Biochemist: Our starting design is a 63-residue minibinder: MKISLEEIISYIEKNAEKNKHFFILSNNIKSAKKRYSGGDLEFVIKSMLERFAKRGRLEEIFK

Its target is a Bacillota protein containing a calcium/calmodulin-dependent protein kinase II association domain: MDEKTKVTELVLRYKEAICTQDKEAFRALWCEQEGNTLISVTKRFEGTDRIVDDFLIGGIHASYETIDLIVDDVDVRLITEDVAIVVFAYCTQCIRRETKEPYGIQGLETQVAIKENGEWKLAHVHYSK

Backbone model:
């Protein structure tokens, strides 16, 4: 399996971890080394603990009863053998937890993936709408 | 000449290894099947196919 396909599979695991709101699966996507970051439409999260506990749990899980993250048009650019830039189109289809009202956005997401001990891992995520 | 939703899905799944867009779409469908059934599943898959078609990807099914 070529490296671009492996990075695409990382994107799909990211999508699935968000859709299932699976804390352990989501944490496992991120580099072991320090310095991971995620920038949502409105906030910046520094470090894996803030990304998992505040973005996924305090944000997504707390806000939505369900979330479907749909990923399209995944483009992978291998900058080096160990560094990739990923851009994909996405949309979300959510049900808000408190109101039961539907909600969703669409936009583009950029990721930086790093090969750590032979495995592709997330170092940075940035999405807009 | 009408193609059923099941026939479209089967074609996408069969060609997922050859076409990166089908690979991604088949994964989206597989993921949806874990969370939805019946009419809800059908609605979600049709929405995915509509977005796929709007991006000009539908013609790849017929190539």

How does the binder sit on it?

Structural biologist: It has no reliably modelled placement. The structures and binding effects we discuss all come from prediction rather than measurement. Each design is compared with the best so far, the reference, initially this starting sequence.

Biochemist: Do Ser31Glu and Arg51Met together reduce binding?

Structural biologist: Yes, predicted binding falls. The edits lie in binder helices 2 and 3, respectively. Neither design settles convincingly on the target, so contacts cannot explain the drop.

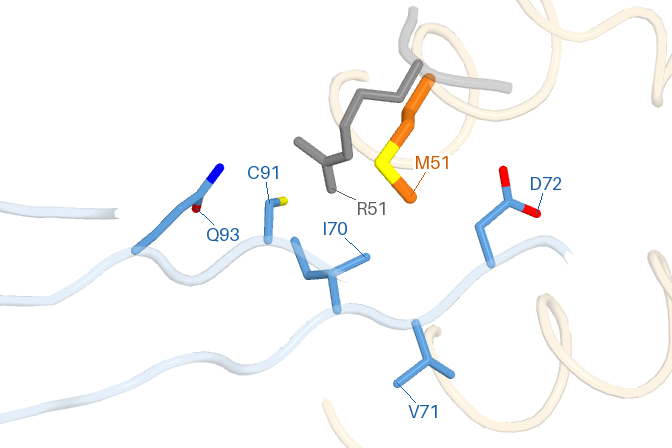
Arg51Met near target Ile70, Asp72 and Cys91, with the old side chain gray, the new one orange and target residues blue. Dashes in these pictures mark polar contacts in a single prediction; only those that persist from model to model count as bonds in the text.

Biochemist: Is Arg35Ile predicted to be the better binder?

Structural biologist: No, it is predicted to be comparable. The isoleucine, in helix 2, rests against target Thr66 and Asp68, but acquiring a defined contact brings no clear advantage. The reference stays.

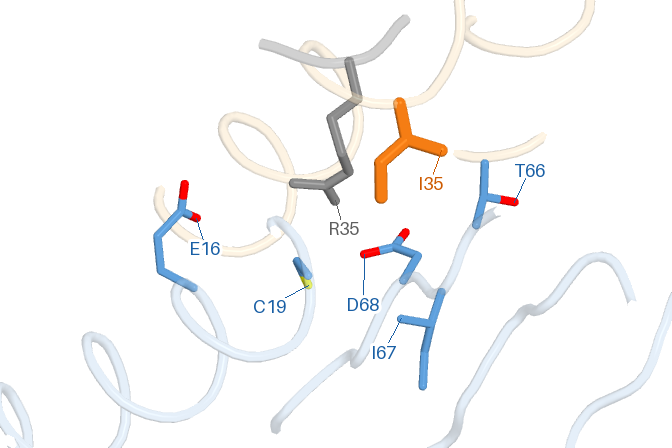
Arg35Ile beside target Thr66, Ile67 and Asp68.

Biochemist: What verdict would you give Asn27Gln?

Structural biologist: Neutral; computed binding is flat. This helix 2 amide grows by one carbon, the placement remains uncertain, and the edit is dropped.

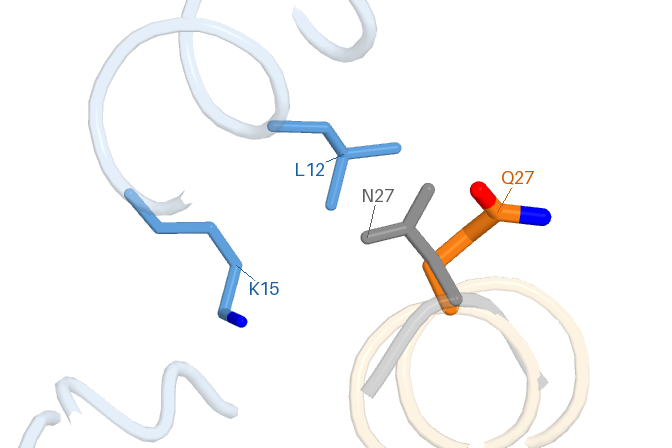
Asn27Gln with target Leu12 and Lys15.

Biochemist: Do Asn28Leu and Arg51Val compromise recognition?

Structural biologist: Yes, predicted recognition suffers. Polar side chains in helices 2 and 3 become hydrophobic, but with no dependable pose and two simultaneous edits, I cannot assign a cause.

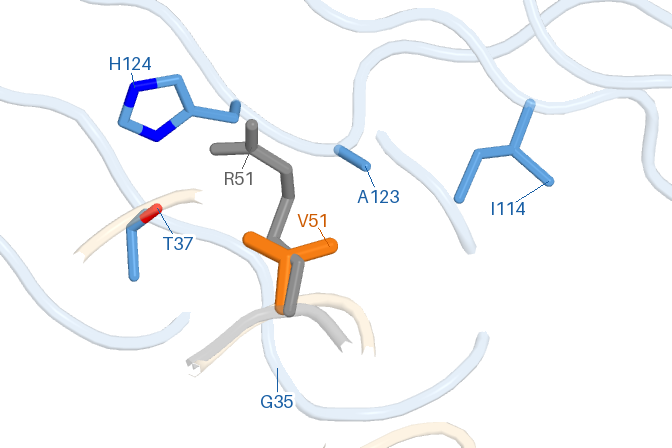
Arg51Val, with the old binder laid onto the new pose, near target Thr37, Ile114 and His124.

Biochemist: What would you expect from Phe23Met with Tyr36Gly?

Structural biologist: Expect weaker binding, likely. The binder loses aromatic rings from helix 2 and the following loop. Its position is still unresolved, leaving no contacts to interpret.

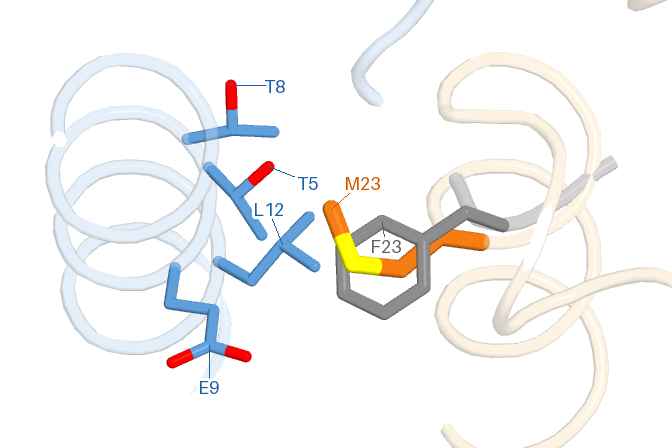
Phe23Met with target Thr5, Thr8, Glu9 and Leu12.

Biochemist: Relative to the reference, is Asn28Gln tighter or looser?

Structural biologist: Far tighter, by prediction. The binder now has a defined pose, with Gln28 in helix 2 lying against target Lys15 and Val71 and hydrogen bonding to Lys15 and the Val71 backbone. The extra carbon plausibly lets the amide reach partners that asparagine cannot. This becomes the reference.

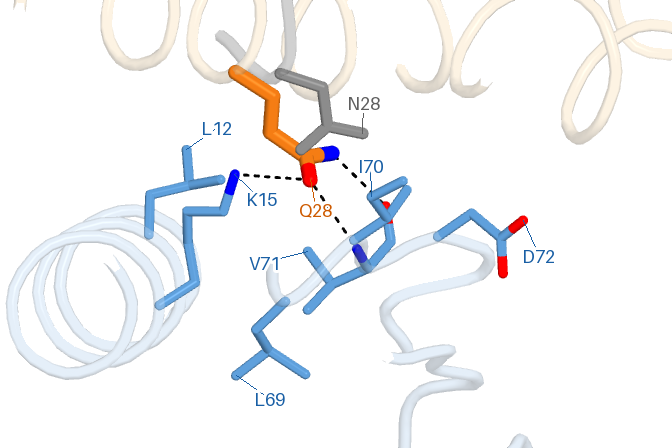
Asn28Gln among target Leu12, Lys15 and Val71.

Biochemist: Do Tyr36Gly and Met48Ile reduce binding?

Structural biologist: Yes, predicted binding drops sharply. The loop's Tyr36 touches and hydrogen bonds to target Asp68, whereas glycine makes no lasting contact. In helix 3, either residue at 48 meets target Ile70. Elsewhere, binder Ile24 loses target Val71, and the salt bridge to target Glu16 passes from binder Lys34 to Arg35. Losing tyrosine may be costly, but the pair does not isolate it.

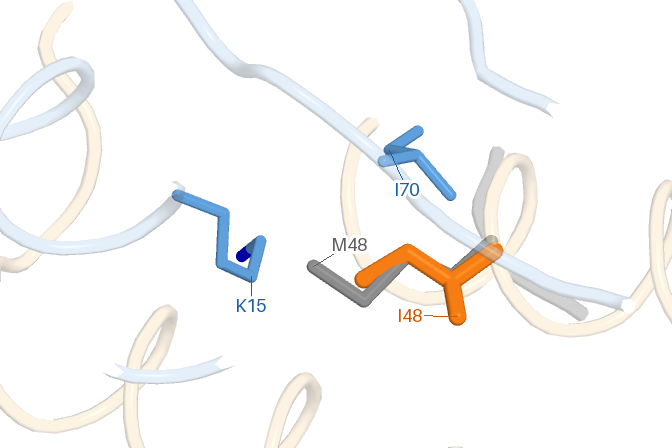
Met48Ile with target Lys15 and Ile70.

Biochemist: Is the design with Asn27Phe and Val44Lys the better binder?

Structural biologist: Yes, predicted better. Phe27 keeps the asparagine's contact with target Leu12 and also reaches Glu16. In helix 3, Lys44 lies against target Asp68 as valine does, but adds a salt bridge to it and a hydrogen bond to target Gln93. Binder Phe23 also gains contact with Leu12, and binder Ser31 hydrogen bonds to Glu16. Broader packing and complementary charge could both contribute, and both edits carry forward.

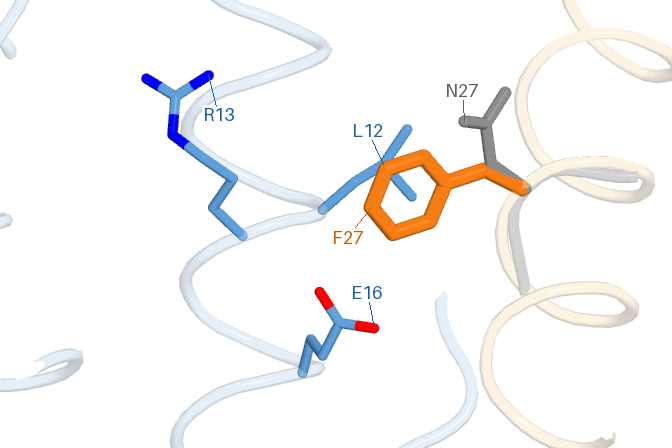
Asn27Phe beside target Leu12, Arg13 and Glu16.

Biochemist: What is your verdict on Phe27Val?

Structural biologist: Strongly unfavourable; modelled binding goes down. Valine still touches target Leu12 but misses Glu16. Binder Lys34 loses its bridge to Glu16, and binder Phe23 loses target Thr5. A small, branched side chain probably cannot span this target helix as the ring does.

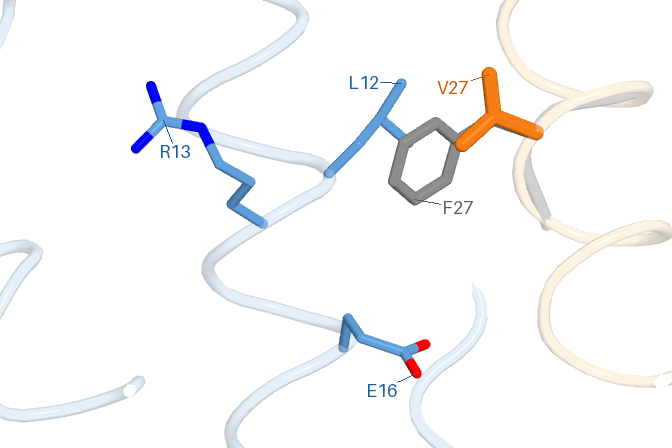
Phe27Val beside target Leu12, Arg13 and Glu16.

Biochemist: Do Phe23Leu and Gln28Met compromise recognition?

Structural biologist: Yes, severely, in the prediction. In the reference, Phe23 covers target Thr5, Thr8, Glu9 and Leu12, while Gln28 hydrogen bonds to target Lys15 and Val71. With both ring and amide gone, the binder has no trustworthy placement, though each edit's share is unclear.

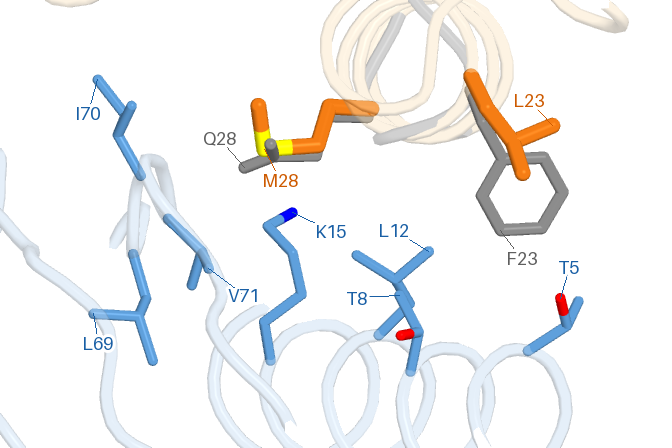
Gln28Met and Phe23Leu with target Thr5, Thr8, Leu12, Lys15 and Val71.

Biochemist: What would you expect from Arg57His?

Structural biologist: Expect stronger binding, probably. This helix 4 position trades a salt bridge with target Asp73 for a hydrogen bond to it. The compact ring may fit more comfortably, although the contacts alone do not explain the gain. His57 joins the reference.

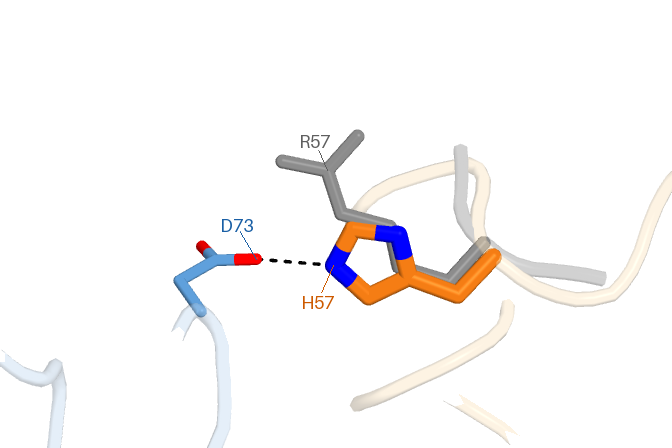
Arg57His beside target Asp73.

Biochemist: Is Gln28Met alone tighter or looser than that reference?

Structural biologist: Much looser, as modelled. Glutamine nestles against target Leu12, Lys15 and Val71 and hydrogen bonds to the Val71 backbone. Methionine touches target Lys15 and Ile70 instead, and binder Arg51 gains packing against target Asp72. Methionine has length without an amide, and asparagine an amide with less length, so this site seems to need both.

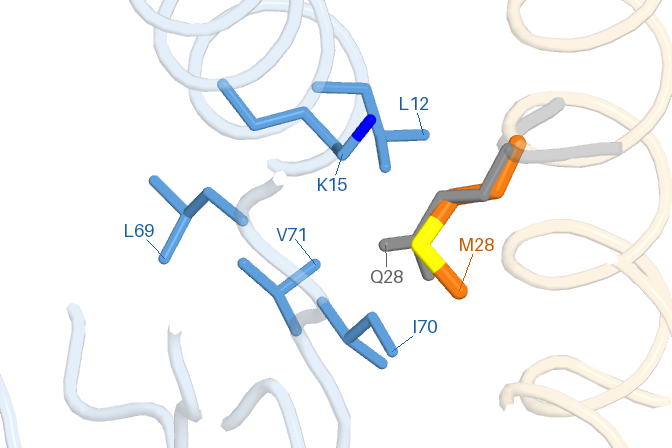
Gln28Met among target Leu12, Lys15, Ile70 and Val71.

Biochemist: Does Arg51His reduce binding?

Structural biologist: Yes, it reduces predicted binding. Arginine forms a salt bridge with target Asp72, touches Cys91 and hydrogen bonds to Gln106. Histidine keeps Cys91 and adds target Ile70, but offers Asp72 only a hydrogen bond and misses Gln106. Binder Phe23 also loses target Leu12, and binder Lys44 its bond to target Gln93. Unlike position 57, this site appears to reward arginine's reach and charge.

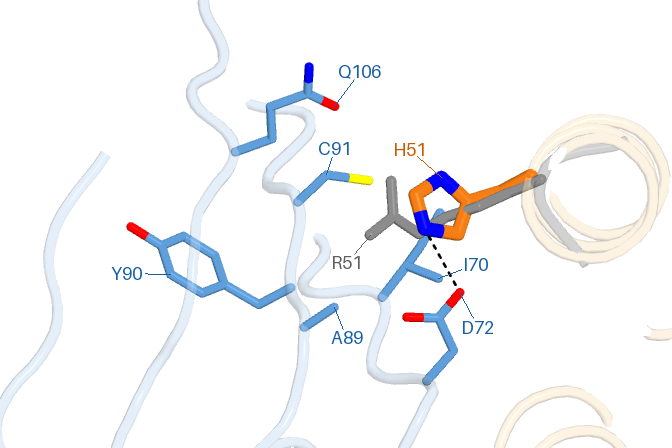
Arg51His among target Ile70, Asp72, Cys91 and Gln106.

Biochemist: Is Met48Gly predicted to be the better binder?

Structural biologist: No, predicted worse. Glycine gives up methionine's hydrophobic contact with target Ile70. Binder Gln28 now touches Ile70, but binder Arg35 loses hydrogen bonds to the backbones of target Cys19 and Ile67. Glycine may both leave a gap and loosen helix 3.

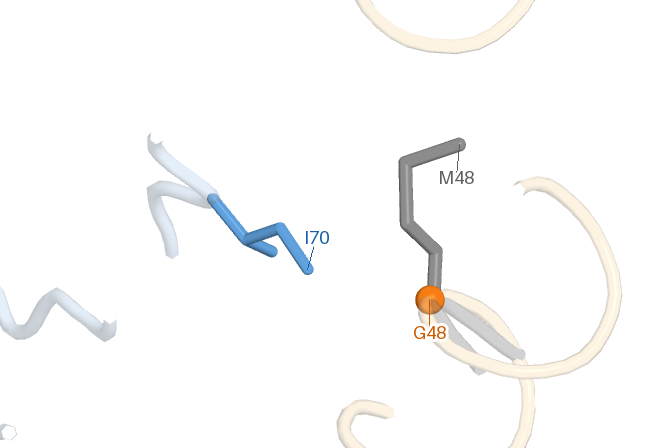
Met48Gly beside target Ile70.

Biochemist: What verdict would you give Ile24Arg with Lys34Tyr?

Structural biologist: Unfavourable; computed binding falls steeply. In the reference's helix 2, Ile24 sits against target Thr8, Val71 and Val74, and Lys34 forms a salt bridge with target Glu16. The edited binder cannot be placed reliably. Putting charge into a largely nonpolar patch, removing the bridge, or both could be responsible.

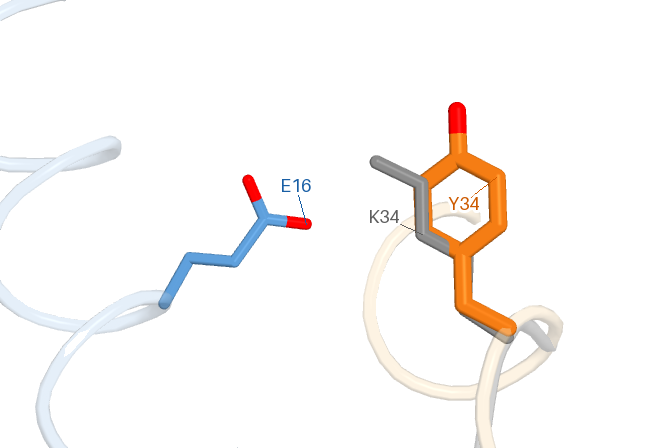
Lys34Tyr near target Glu16, with the variant laid onto the earlier design's pose.

Biochemist: Does His21Lys compromise recognition?

Structural biologist: No, predicted recognition is essentially unaffected. His21, in helix 2, only grazes target Asp73, and lysine finds no steady partner. Binder Lys20 gains packing and a backbone hydrogen bond with target Val74, while binder Arg35 loses its bonds to the target backbone and nears the like-charged target Lys15. These shifts may cancel, and the reference stays.

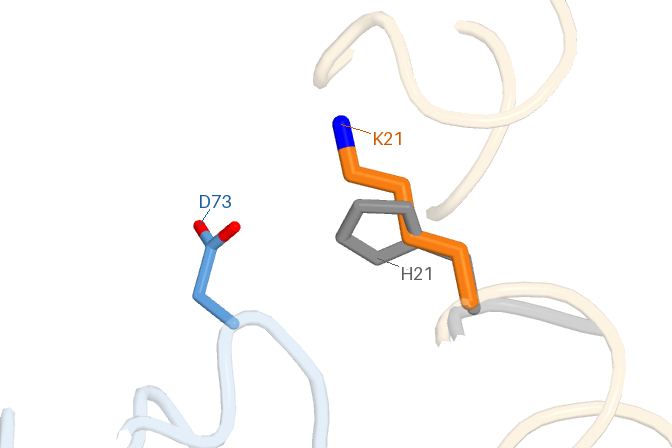
His21Lys near target Asp73.

Biochemist: Which design is best overall?

Structural biologist: The one carrying Asn27Phe, Asn28Gln, Val44Lys and Arg57His. It is predicted to bind far better than the start, with a confidently modelled interface: MKISLEEIISYIEKNAEKNKHFFILSFQIKSAKKRYSGGDLEFKIKSMLERFAKRGHLEEIFK

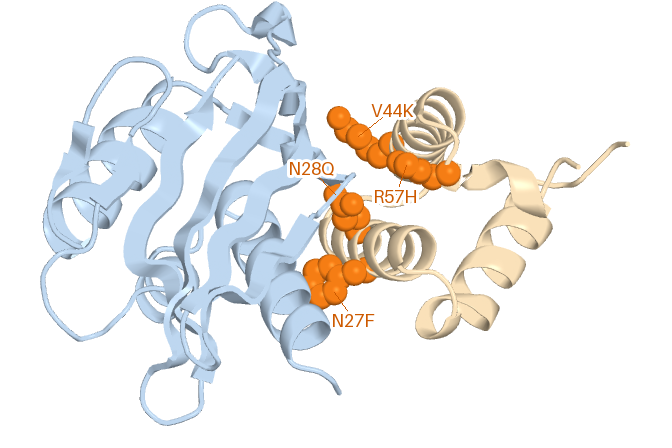
The whole final complex, with the target pale blue, the binder pale orange and side chains that differ from the start as orange spheres.

Biochemist: What does this target want from a binder?

Structural biologist: Along binder helix 2, the predictions favor glutamine at 28, reaching the target's Val71 backbone, and a broad ring at 27, spanning target Leu12 and Glu16. Binder Phe23 and Ile24 extend the nonpolar packing, while Ser31 and Lys34 give Glu16 polar partners, though no edit isolates these four.

Along the target's strands, the predictions favor a hydrophobic side chain at binder position 48 over target Ile70, flanked by positive charges: Lys44 facing target Asp68 and Arg51 facing target Asp72. Binder Arg35 and Tyr36 also engage Asp68, although position 35 tolerates isoleucine in the starting design. Binder Arg55 bridges target Asp72 and Asp73, and His57 hydrogen bonds to the latter.

The predictions argue against shrinking binder residues 27, 48 or 51, or removing the amide at 28. Nor does every target acid call for another positive charge: near Asp73, lysine at 21 brings no clear gain, and histidine at 57 is favored over arginine.